Biochemist: The target is a beta-ketoacyl synthase-like N-terminal domain-containing protein from Methylococcaceae, and the binder is a 94-residue minibinder.

Target sequence: MLVPNHSTLDFVIQTWSVWPPTGLNDGQDLGGIQDKLLAFVPTNLKRRLSPLAKTVFCAVSQCGNNNGGIPVVFSSTHGELARSLDMIKAIETGEDISPTAFSLSVHNAIAGLFSIAYGNTAEVTVLAPGEDGMASAFLEALGMLQEGIPEVLMVFYDEPLPDFYPAEPFQLSTNSSCAVALKISKDQDGMAIQFRRGEECGYDGEQPVQLPLFIQFLSDSSMQLEIKTPRQSWHWQRLKSASTL

Starting design: SKESLIKVVLSDFYIELYIMRSILGANPDFKVTPEELEKKLLKAVKIAYPDLLGDMSDEEVLERAKEYVDLFEFDDNNFFFFFNFKFISRFRLR

The two are predicted to dock like this:
């Protein structure tokens, strides 16, 4: 992966979505909406979807037409950790791990189920992003655009960790699963963004959970987002409309 | 190809083993040992993918899995997954 030093990368967010929706969602029948969004999924496949996987599918289904051959970058800090915990509990009771439980718990599981359900045969990239967080996924996706791929679907997802993990820095700021889908390109209409690596940071301790900050940036009129990590800052800057020329 | 599928499966296996060991480290009340976890997970992955892994010994599975996963910040004493764990996996549906 090439990390531009002191360079910027421009791109466009053609469409984006989040599940569950933010803001004015009190009183909405989110369960009913989710059922409709997932109706296309065959019953036997749907039964294998975790709550987190269903959240991902809902976000993706609202993010334009993503059937077929669009390359996808999935990023999740912990993937299906709840399933991994369930397997440990099974071992504690003297049970073997079922092959199905293993297959559904792996970090790639949601991406694999996505490819099957959406009939997507393009390359899928799955990250655990490390300390740089969301920036790692953007470096991968923007690298694809730089190599001539015309559009990429990005999907970020996570859920709160079990209570026995320290509250900071590991917990999401939400009480439930969350997913964001972005369809990006270099040249099409949409929200124009400049992404860049910022200055190196000293150790300043904990990095806040990034996904809620990014959702807020997408949702309101903020012109920029800066996310500081232990080693450096990362910047997303909304670009004003291109020249009126 | 069959070899590309083996890479994906063994990478998934080793990453899952790492994740589950980190869960054990995060909550010392679990009585499962890392050795017991490894044995149980090896059994599960070999049953899940018999056409890919059926001819491999447990030792061969572990050795090949280690070669496929680039965990340059991976540390057996690291009980917290979030800050030090980075990997990238790529695949295509066929």
């Amino acid at each position: 992966m090439l990390v531009p030093n002191h360079s910027t990368l421009d791109f466009v967010i053609q469409t984006w979505s989040v599940w569950p929706p933010t803001g004015l969602n009190d009183g909405q029948d989110l369960g009913g909406i989710q059922d409709k969004l997932l109706a296309f999924v065959p019953t036997n496949l749907k039964r294998r979807l975790s709550p987190l996987a269903k959240t991902v599918f809902c976000a993706v289904s609202q993010c334009g037409n993503n059937n077929g051959g669009i390359p996808v970058v999935f990023s999740s800090t912990h993937g299906e950790l709840a399933r991994s915990l369930d397997m440990i509990k099974a071992i504690e009771t003297g049970e073997d791990i079922s092959p199905t439980a293993f297959s559904l718990s792996v970090h790639n599981a949601i991406a694999g189920l996505f490819s099957i359900a959406y009939g997507n045969t393009a390359e899928v990239t799955v990250l655990a992003p490390g300390e740089d967080g969301m920036a790692s996924a953007f470096l991968e996706a923007l690298g694809m655009l730089q190599e001539g791929i015309p559009e990429v679907l990005m999907v970020f997802y996570d859920e709160p960790l079990p209570d026995f993990y320290p509250a900071e820095p590991f917990q999401l700021s939400t009480n439930s699963s969350c997913a964001v889908a972005l369809k990006i390109s270099k040249d099409q209409d949409g929200m124009a963004i400049q992404f860049r690596r910022g200055e190196e940071c000293g150790y300043d301790g904990e990095q806040p959970v990034q996904l809620p900050l990014f959702i807020q940036f997408l949702s309101d009129s903020s012109m920029q987002l800066e996310i500081k990590t232990p080693r450096q800052s990362w910047h997303w800057q909304r670009l004003k409309s291109a020249s009126t020329l | 190809s069959k070899e590309s599928l083996i890479k994906v499966v063994l990478s998934d296996f080793y990453i899952e083993l790492y994740i589950m060991r980190s869960i054990l480290g995060a909550n010392p009340d679990f009585k499962v040992t890392p050795e017991e976890l490894e044995k149980k997970l090896l059994k599960a992955v070999k049953i899940a993918y018999p056409d890919l892994l059926g001819d491999m010994s447990d030792e061969e599975v572990l050795e090949r899995a280690k070669e496929y996963v680039d965990l340059f910040e991976f540390d057996d004493n690291n009980f917290f997954f979030f800050f030090n764990f980075k990997f990238i996996s790529r695949f295509r549906l066929r």

How does it sit?

Structural biologist: All structures and binding effects here are computed, not measured. The binder's first two helices cover a largely hydrophobic target surface that includes L81, I88, I91, I97 and F102. Its fourth helix reaches target H78 and F170, and its strand pairs with the target backbone at V124, V126 and A128.

Biochemist: What do K31L, I88G and F91L do in the first trial?

Structural biologist: Predicted affinity is about the same, so the start remains the running best. Binder position 31 bonds to target E92 through its backbone, which leucine preserves. In the binder's strand, glycine gives up target L127 and E140, while L91 loses the phenylalanine's packing and its backbone bond to target V124. The contacts don't explain why these losses are tolerated.

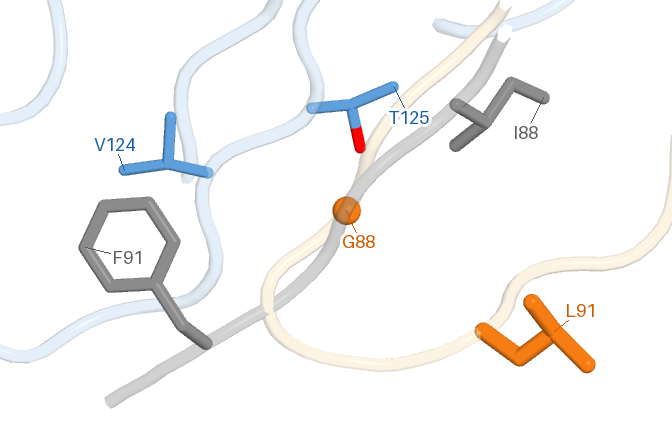
F91L and I88G near target V124 and T125, with the old binder laid onto the new pose, old side chains gray, new ones orange and target residues blue. In every panel, a dashed line is a polar contact in that particular model; some don't hold up in repeat predictions, and the text doesn't count them.

Biochemist: What about F30L, F83D and K86Y?

Structural biologist: The prediction hardly moves. The smaller loop residue L30 keeps target L85 and I88 but loses E92 and F164. Binder D83 trades packing for a position near the like-charged target E131, while Y86 picks up target L127. Gains and losses may cancel.

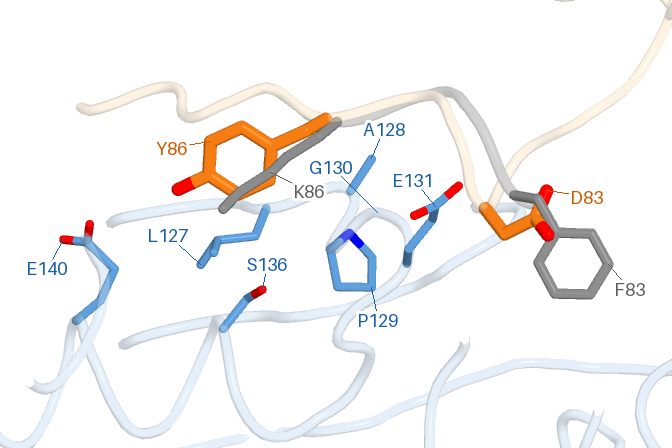
K86Y and F83D with target L127, P129 and E131.

Biochemist: And L37A, F80P and F83G?

Structural biologist: Expected binding is essentially unchanged. Binder L37 only grazed the target anyway. Both fourth-helix rings lose their packing against target F170, suggesting that it is dispensable, although new first-helix bonds to target Y165 may compensate.

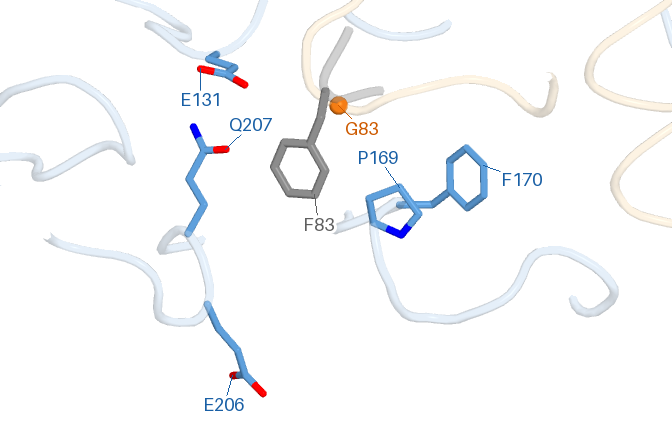
F83G with target E131, P169, F170 and Q207.

Biochemist: How do V8F, K43R and A44Q fare?

Structural biologist: They are predicted to weaken binding. Binder F8 reaches target N108 and G112, and Q44 still meets target I97. But R43, though positive, loses the lysine's salt bridge to target D96, and binder E16 loses its hold on target F102 and S105. Either loss could contribute.

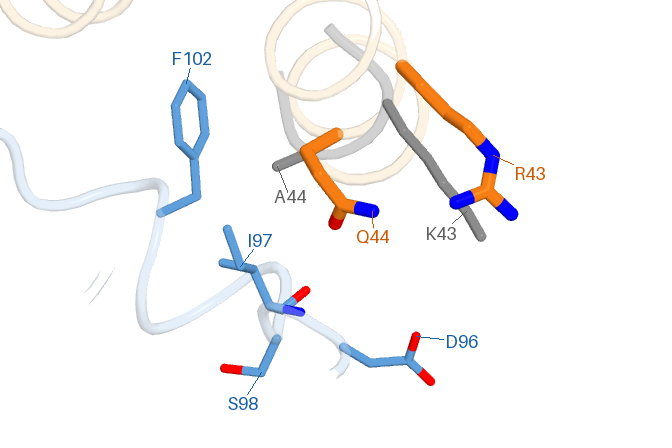
A44Q and K43R with target D96, I97 and F102.

Biochemist: What happens with L24F, A26V and K40F?

Structural biologist: Predicted affinity is much lower. Binder K40 lays its carbon chain against target I91 and I97, while its charged tip bonds to the E95 backbone and pairs with D96. Phenylalanine keeps only the packing, a plausible cause. However, binder F24 also loses target I88, and V26 adds target P166, so the effects are entangled.

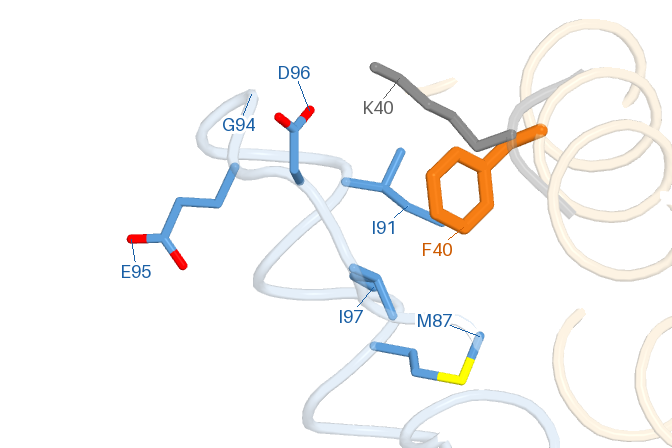
K40F with target I91, E95, D96 and I97.

Biochemist: Next are E16S, E36W and K43Q.

Structural biologist: That variant comes out behind in the prediction. In the binder's first helix, E16 hydrogen-bonds to target S84 and S105, and serine seems too short to do so. Neutral Q43 cannot form the salt bridge to target D96. Binder W36 simply keeps target I91, so I suspect the lost polar contacts.

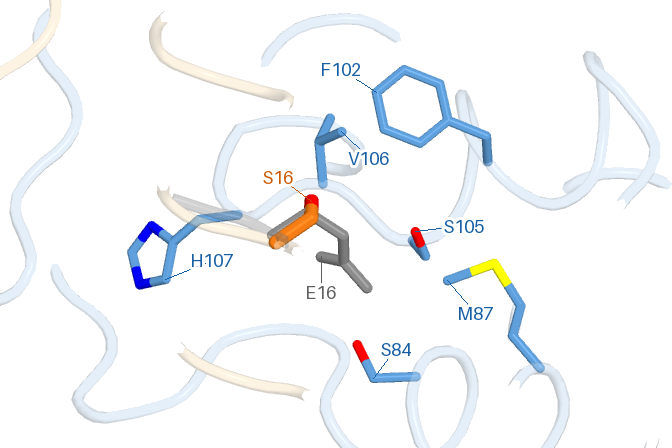
E16S with target S84, F102, S105 and V106.

Biochemist: What comes of D12N, I15F and I19K, all in the first helix?

Structural biologist: Predicted affinity is higher, and all three carry forward into a new running best. Binder I15 and I19 made little or no contact. Now F15 lies against target H107 and A128, and K19 spans target L81 to donate a hydrogen bond to the H78 backbone. Binder N12 bonds to the backbone of target N108. Longer reach probably helps, but no mutation is isolated.

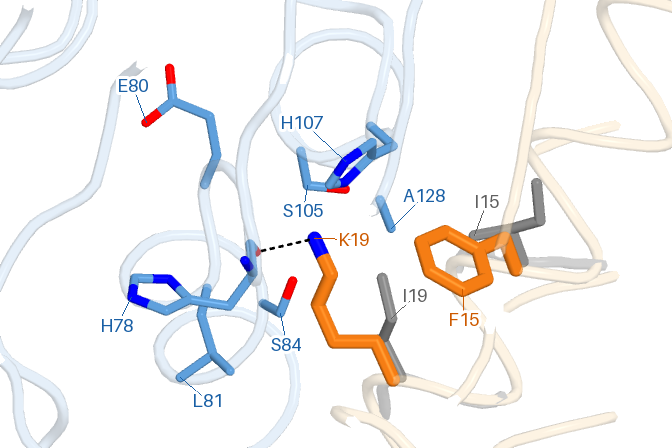
I19K and I15F with target H78, L81, H107 and A128.

Biochemist: On that design, what do F30L, F82I and F83P do?

Structural biologist: They come out about level in the prediction. Binder L30 again sheds target E92 and F164. Binder position 82 moves from target H78 to F170, and P83 touches less than the ring did but gains a backbone bond to H78. The fourth helix appears adaptable.

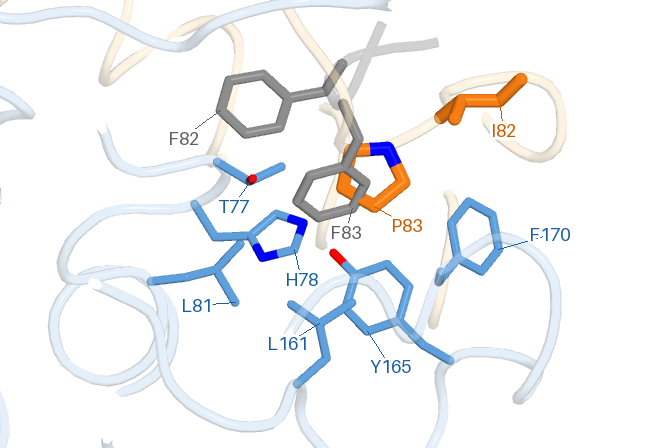
F83P and F82I with target H78, Y165 and F170.

Biochemist: And K19D, I23V and F91V?

Structural biologist: This is expected to be a far weaker binder. Aspartate at binder position 19 cannot replace lysine as a donor to the target H78 backbone. Binder V23 loses target S84 and L85, V91 keeps only its backbone pairing, and the pose shifts. Since F91L was tolerated earlier, I lean toward the first-helix mutations as the cause.

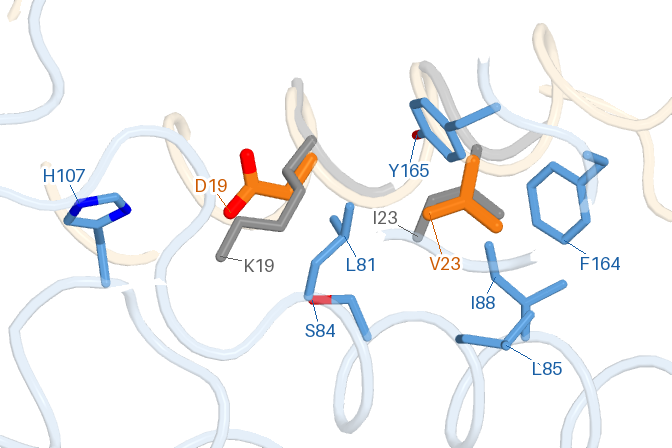
I23V and K19D with target L81, S84, L85 and I88.

Biochemist: How about F85H, K86F and I88K?

Structural biologist: Predicted binding is little changed, and the running best stands. Binder position 85 is marginal either way, F86 adds target L127 and S136, and the strand's K88 forms a salt bridge with target E140. That pair may be too exposed to gain much over hydration.

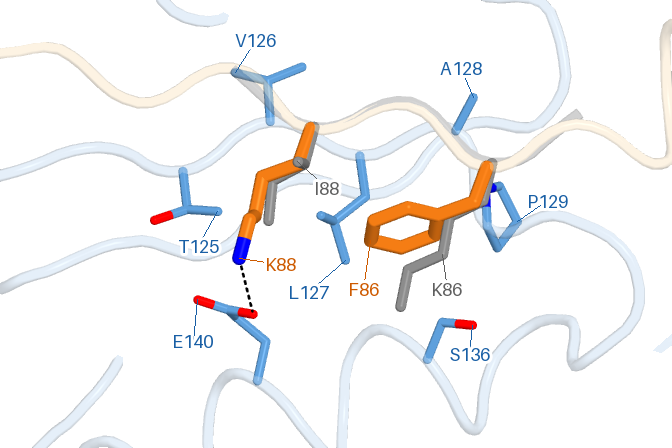
K86F and I88K with target L127, S136 and E140.

Biochemist: What of L24I, F30L and E36Q?

Structural biologist: The prediction shows no clear difference. Binder I24 preserves the aliphatic contact with target I88, L30 retains target L85 and I88, and Q36 loosens from target I91. Neither the ring at position 30 nor the charge at 36 seems essential.

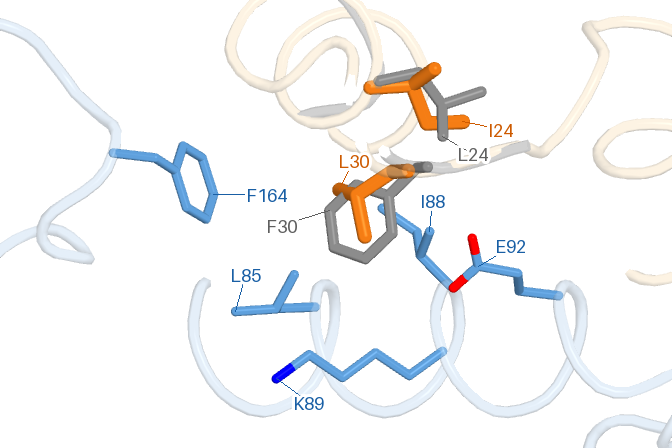
F30L and L24I with target L85, I88, E92 and F164.

Biochemist: Then I23K, E36Q and K40Y?

Structural biologist: They are predicted to weaken binding sharply. Binder K23 bonds to target H78 but abandons L85, I88 and F164, a hydrophobic patch poorly suited to charge. Binder Y40 keeps packing yet loses the bonds to target E95 and D96, as phenylalanine did. The pose shifts, and E36Q, tolerated before, is the least likely cause.

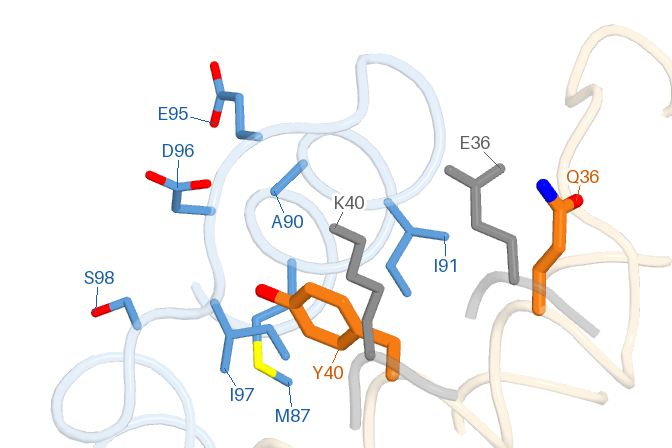
K40Y and E36Q with target I91, E95, D96 and I97.

Biochemist: Where do N12L, F83I and F87M land?

Structural biologist: About even with the running best in predicted affinity. Binder L12 loses its hydrogen bond to target N108 but adds packing on H107. Binder I83 moves over to target E131 and E206. The strand's M87 keeps target H107 and the backbone bond to A128, which evidently needs no ring.

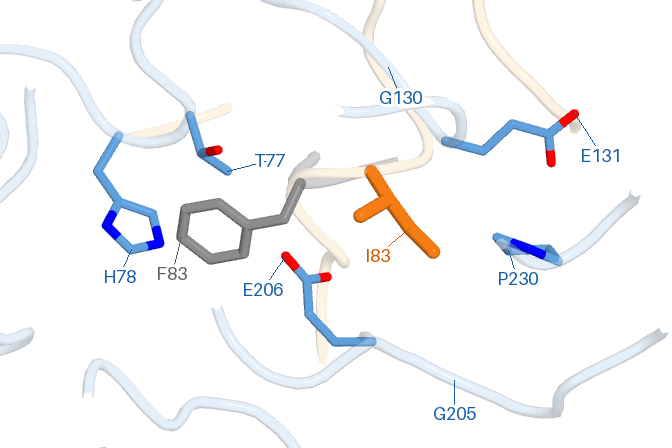
F83I with target H78, E131 and E206.

Biochemist: And F15H, L24V and V32G?

Structural biologist: Expected binding holds steady. Binder H15 keeps target H107 without A128, and V24 still meets target I88. Glycine releases the binder loop from target I91 and E92, though binder L37 and K31 now rest on those residues and may compensate.

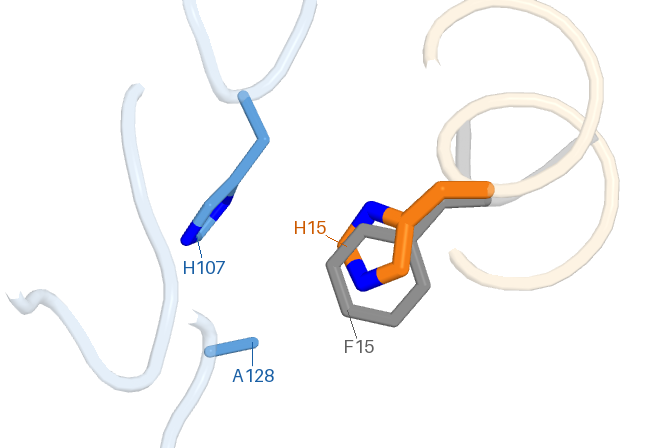
F15H with target H107 and A128.

Biochemist: What is the result of V45A, F81N and F82I?

Structural biologist: They are predicted to strengthen binding, and all three enter the running best. Binder A45 still touches target F102, position 81 remains off the interface, and I82 loses target H78. Elsewhere, binder M20, I23 and L41 gain target S84, Y165 and M87, respectively. The helices may settle more closely, but the mutated residues' own contacts don't explain the gain.

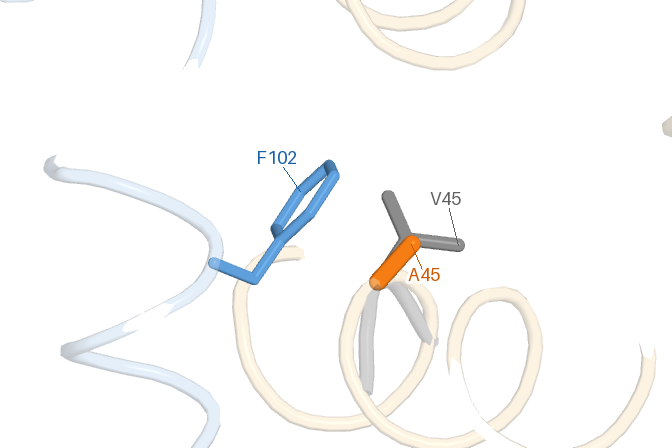
V45A with target F102.

Biochemist: From there, what do F80Y, N84K and K86Y give?

Structural biologist: A similar predicted affinity, so none is kept. Binder Y80 retains target F170 while exchanging Y165 and P166 for P169. Binder K84 loses the backbone bond to target E131 without forming a salt bridge, and Y86 adds target L127.

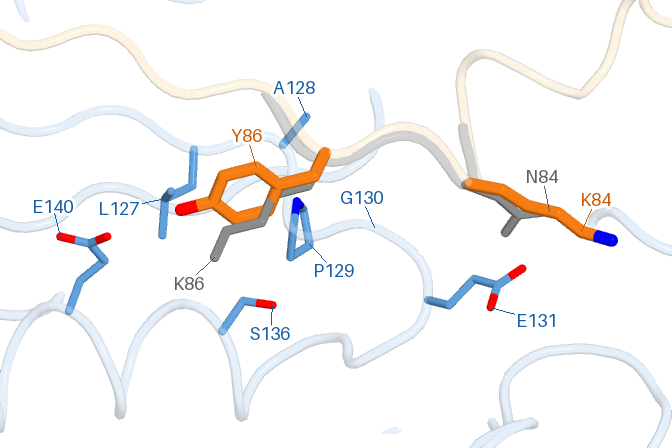
K86Y and N84K with target L127, P129 and E131.

Biochemist: What about I23R, A44H and F91D?

Structural biologist: The variant falls far behind in the prediction, and its placement is too uncertain to read contacts from. Binder I23 and F91 occupied largely nonpolar sites, around target L81 and V124 respectively, where burying charge would be costly. Histidine at binder position 44 might also crowd target I97. All of that is inferred from the earlier pose.

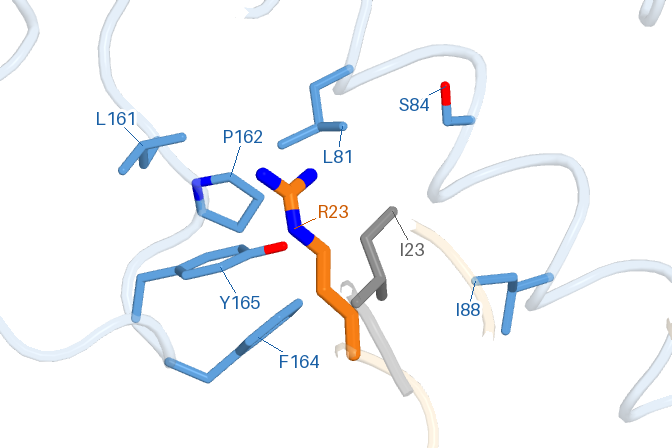
I23R with target L81, I88, F164 and Y165, the variant laid onto the earlier design's pose.

Biochemist: And M20Y, K31Y and S89L?

Structural biologist: Predicted affinity is markedly lower. Flexible binder M20 fits against target S84, M87 and I88, whereas tyrosine keeps only I88. Binder Y31 and L89 preserve their backbone bonds, but L89 now contacts target N108 and binder N12 loses its packing there. Poor fit at position 20 or crowding from 89 could be responsible.

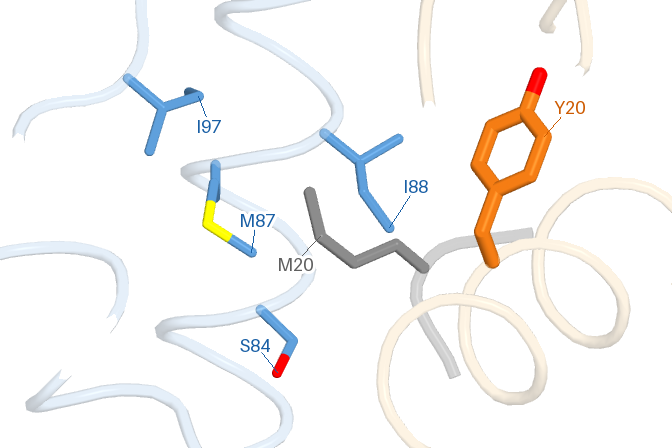
M20Y with target S84, M87 and I88.

Biochemist: Which design is best overall?

Structural biologist: The one carrying D12N, I15F, I19K, V45A, F81N and F82I. It is expected to be a stronger binder than the start, and its interface is modelled with confidence.

Final design: SKESLIKVVLSNFYFELYKMRSILGANPDFKVTPEELEKKLLKAAKIAYPDLLGDMSDEEVLERAKEYVDLFEFDDNNFFNIFNFKFISRFRLR

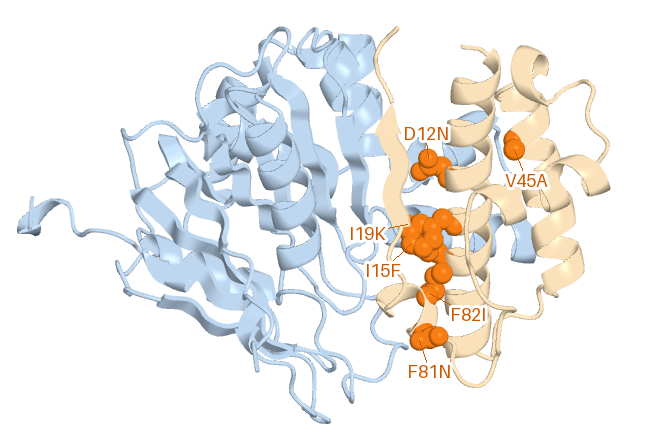
The whole final complex, with the target pale blue, the binder pale orange and side chains that differ from the start as orange spheres.

Biochemist: So what does this target want?

Structural biologist: Mutations came in groups, so individual preferences are inferences. The predictions favor a closely fitted first helix: binder I23 in the patch formed by target L81, L85, I88 and F164, flexible M20 beside it, and an aliphatic residue at 24. They also favor E16 bonding to target S84 and S105, a ring at binder position 15 against target H107, and K19 reaching the target H78 backbone.

In the second helix, they favor binder K40 and K43 facing target D96, with alanine sufficient at 45 against target F102. The binder's strand pairs through its backbone and tolerates varied side chains at 87 and 88, while the fourth helix and positions 30 to 32 are forgiving.

The predictions argue against shrinking binder residue 16 or 23, putting charge at 23 or 91, or placing an acid at 19. They also disfavor aromatic rings at 20, 24 or 40, replacing K43, and possibly bulk at 44 or 89.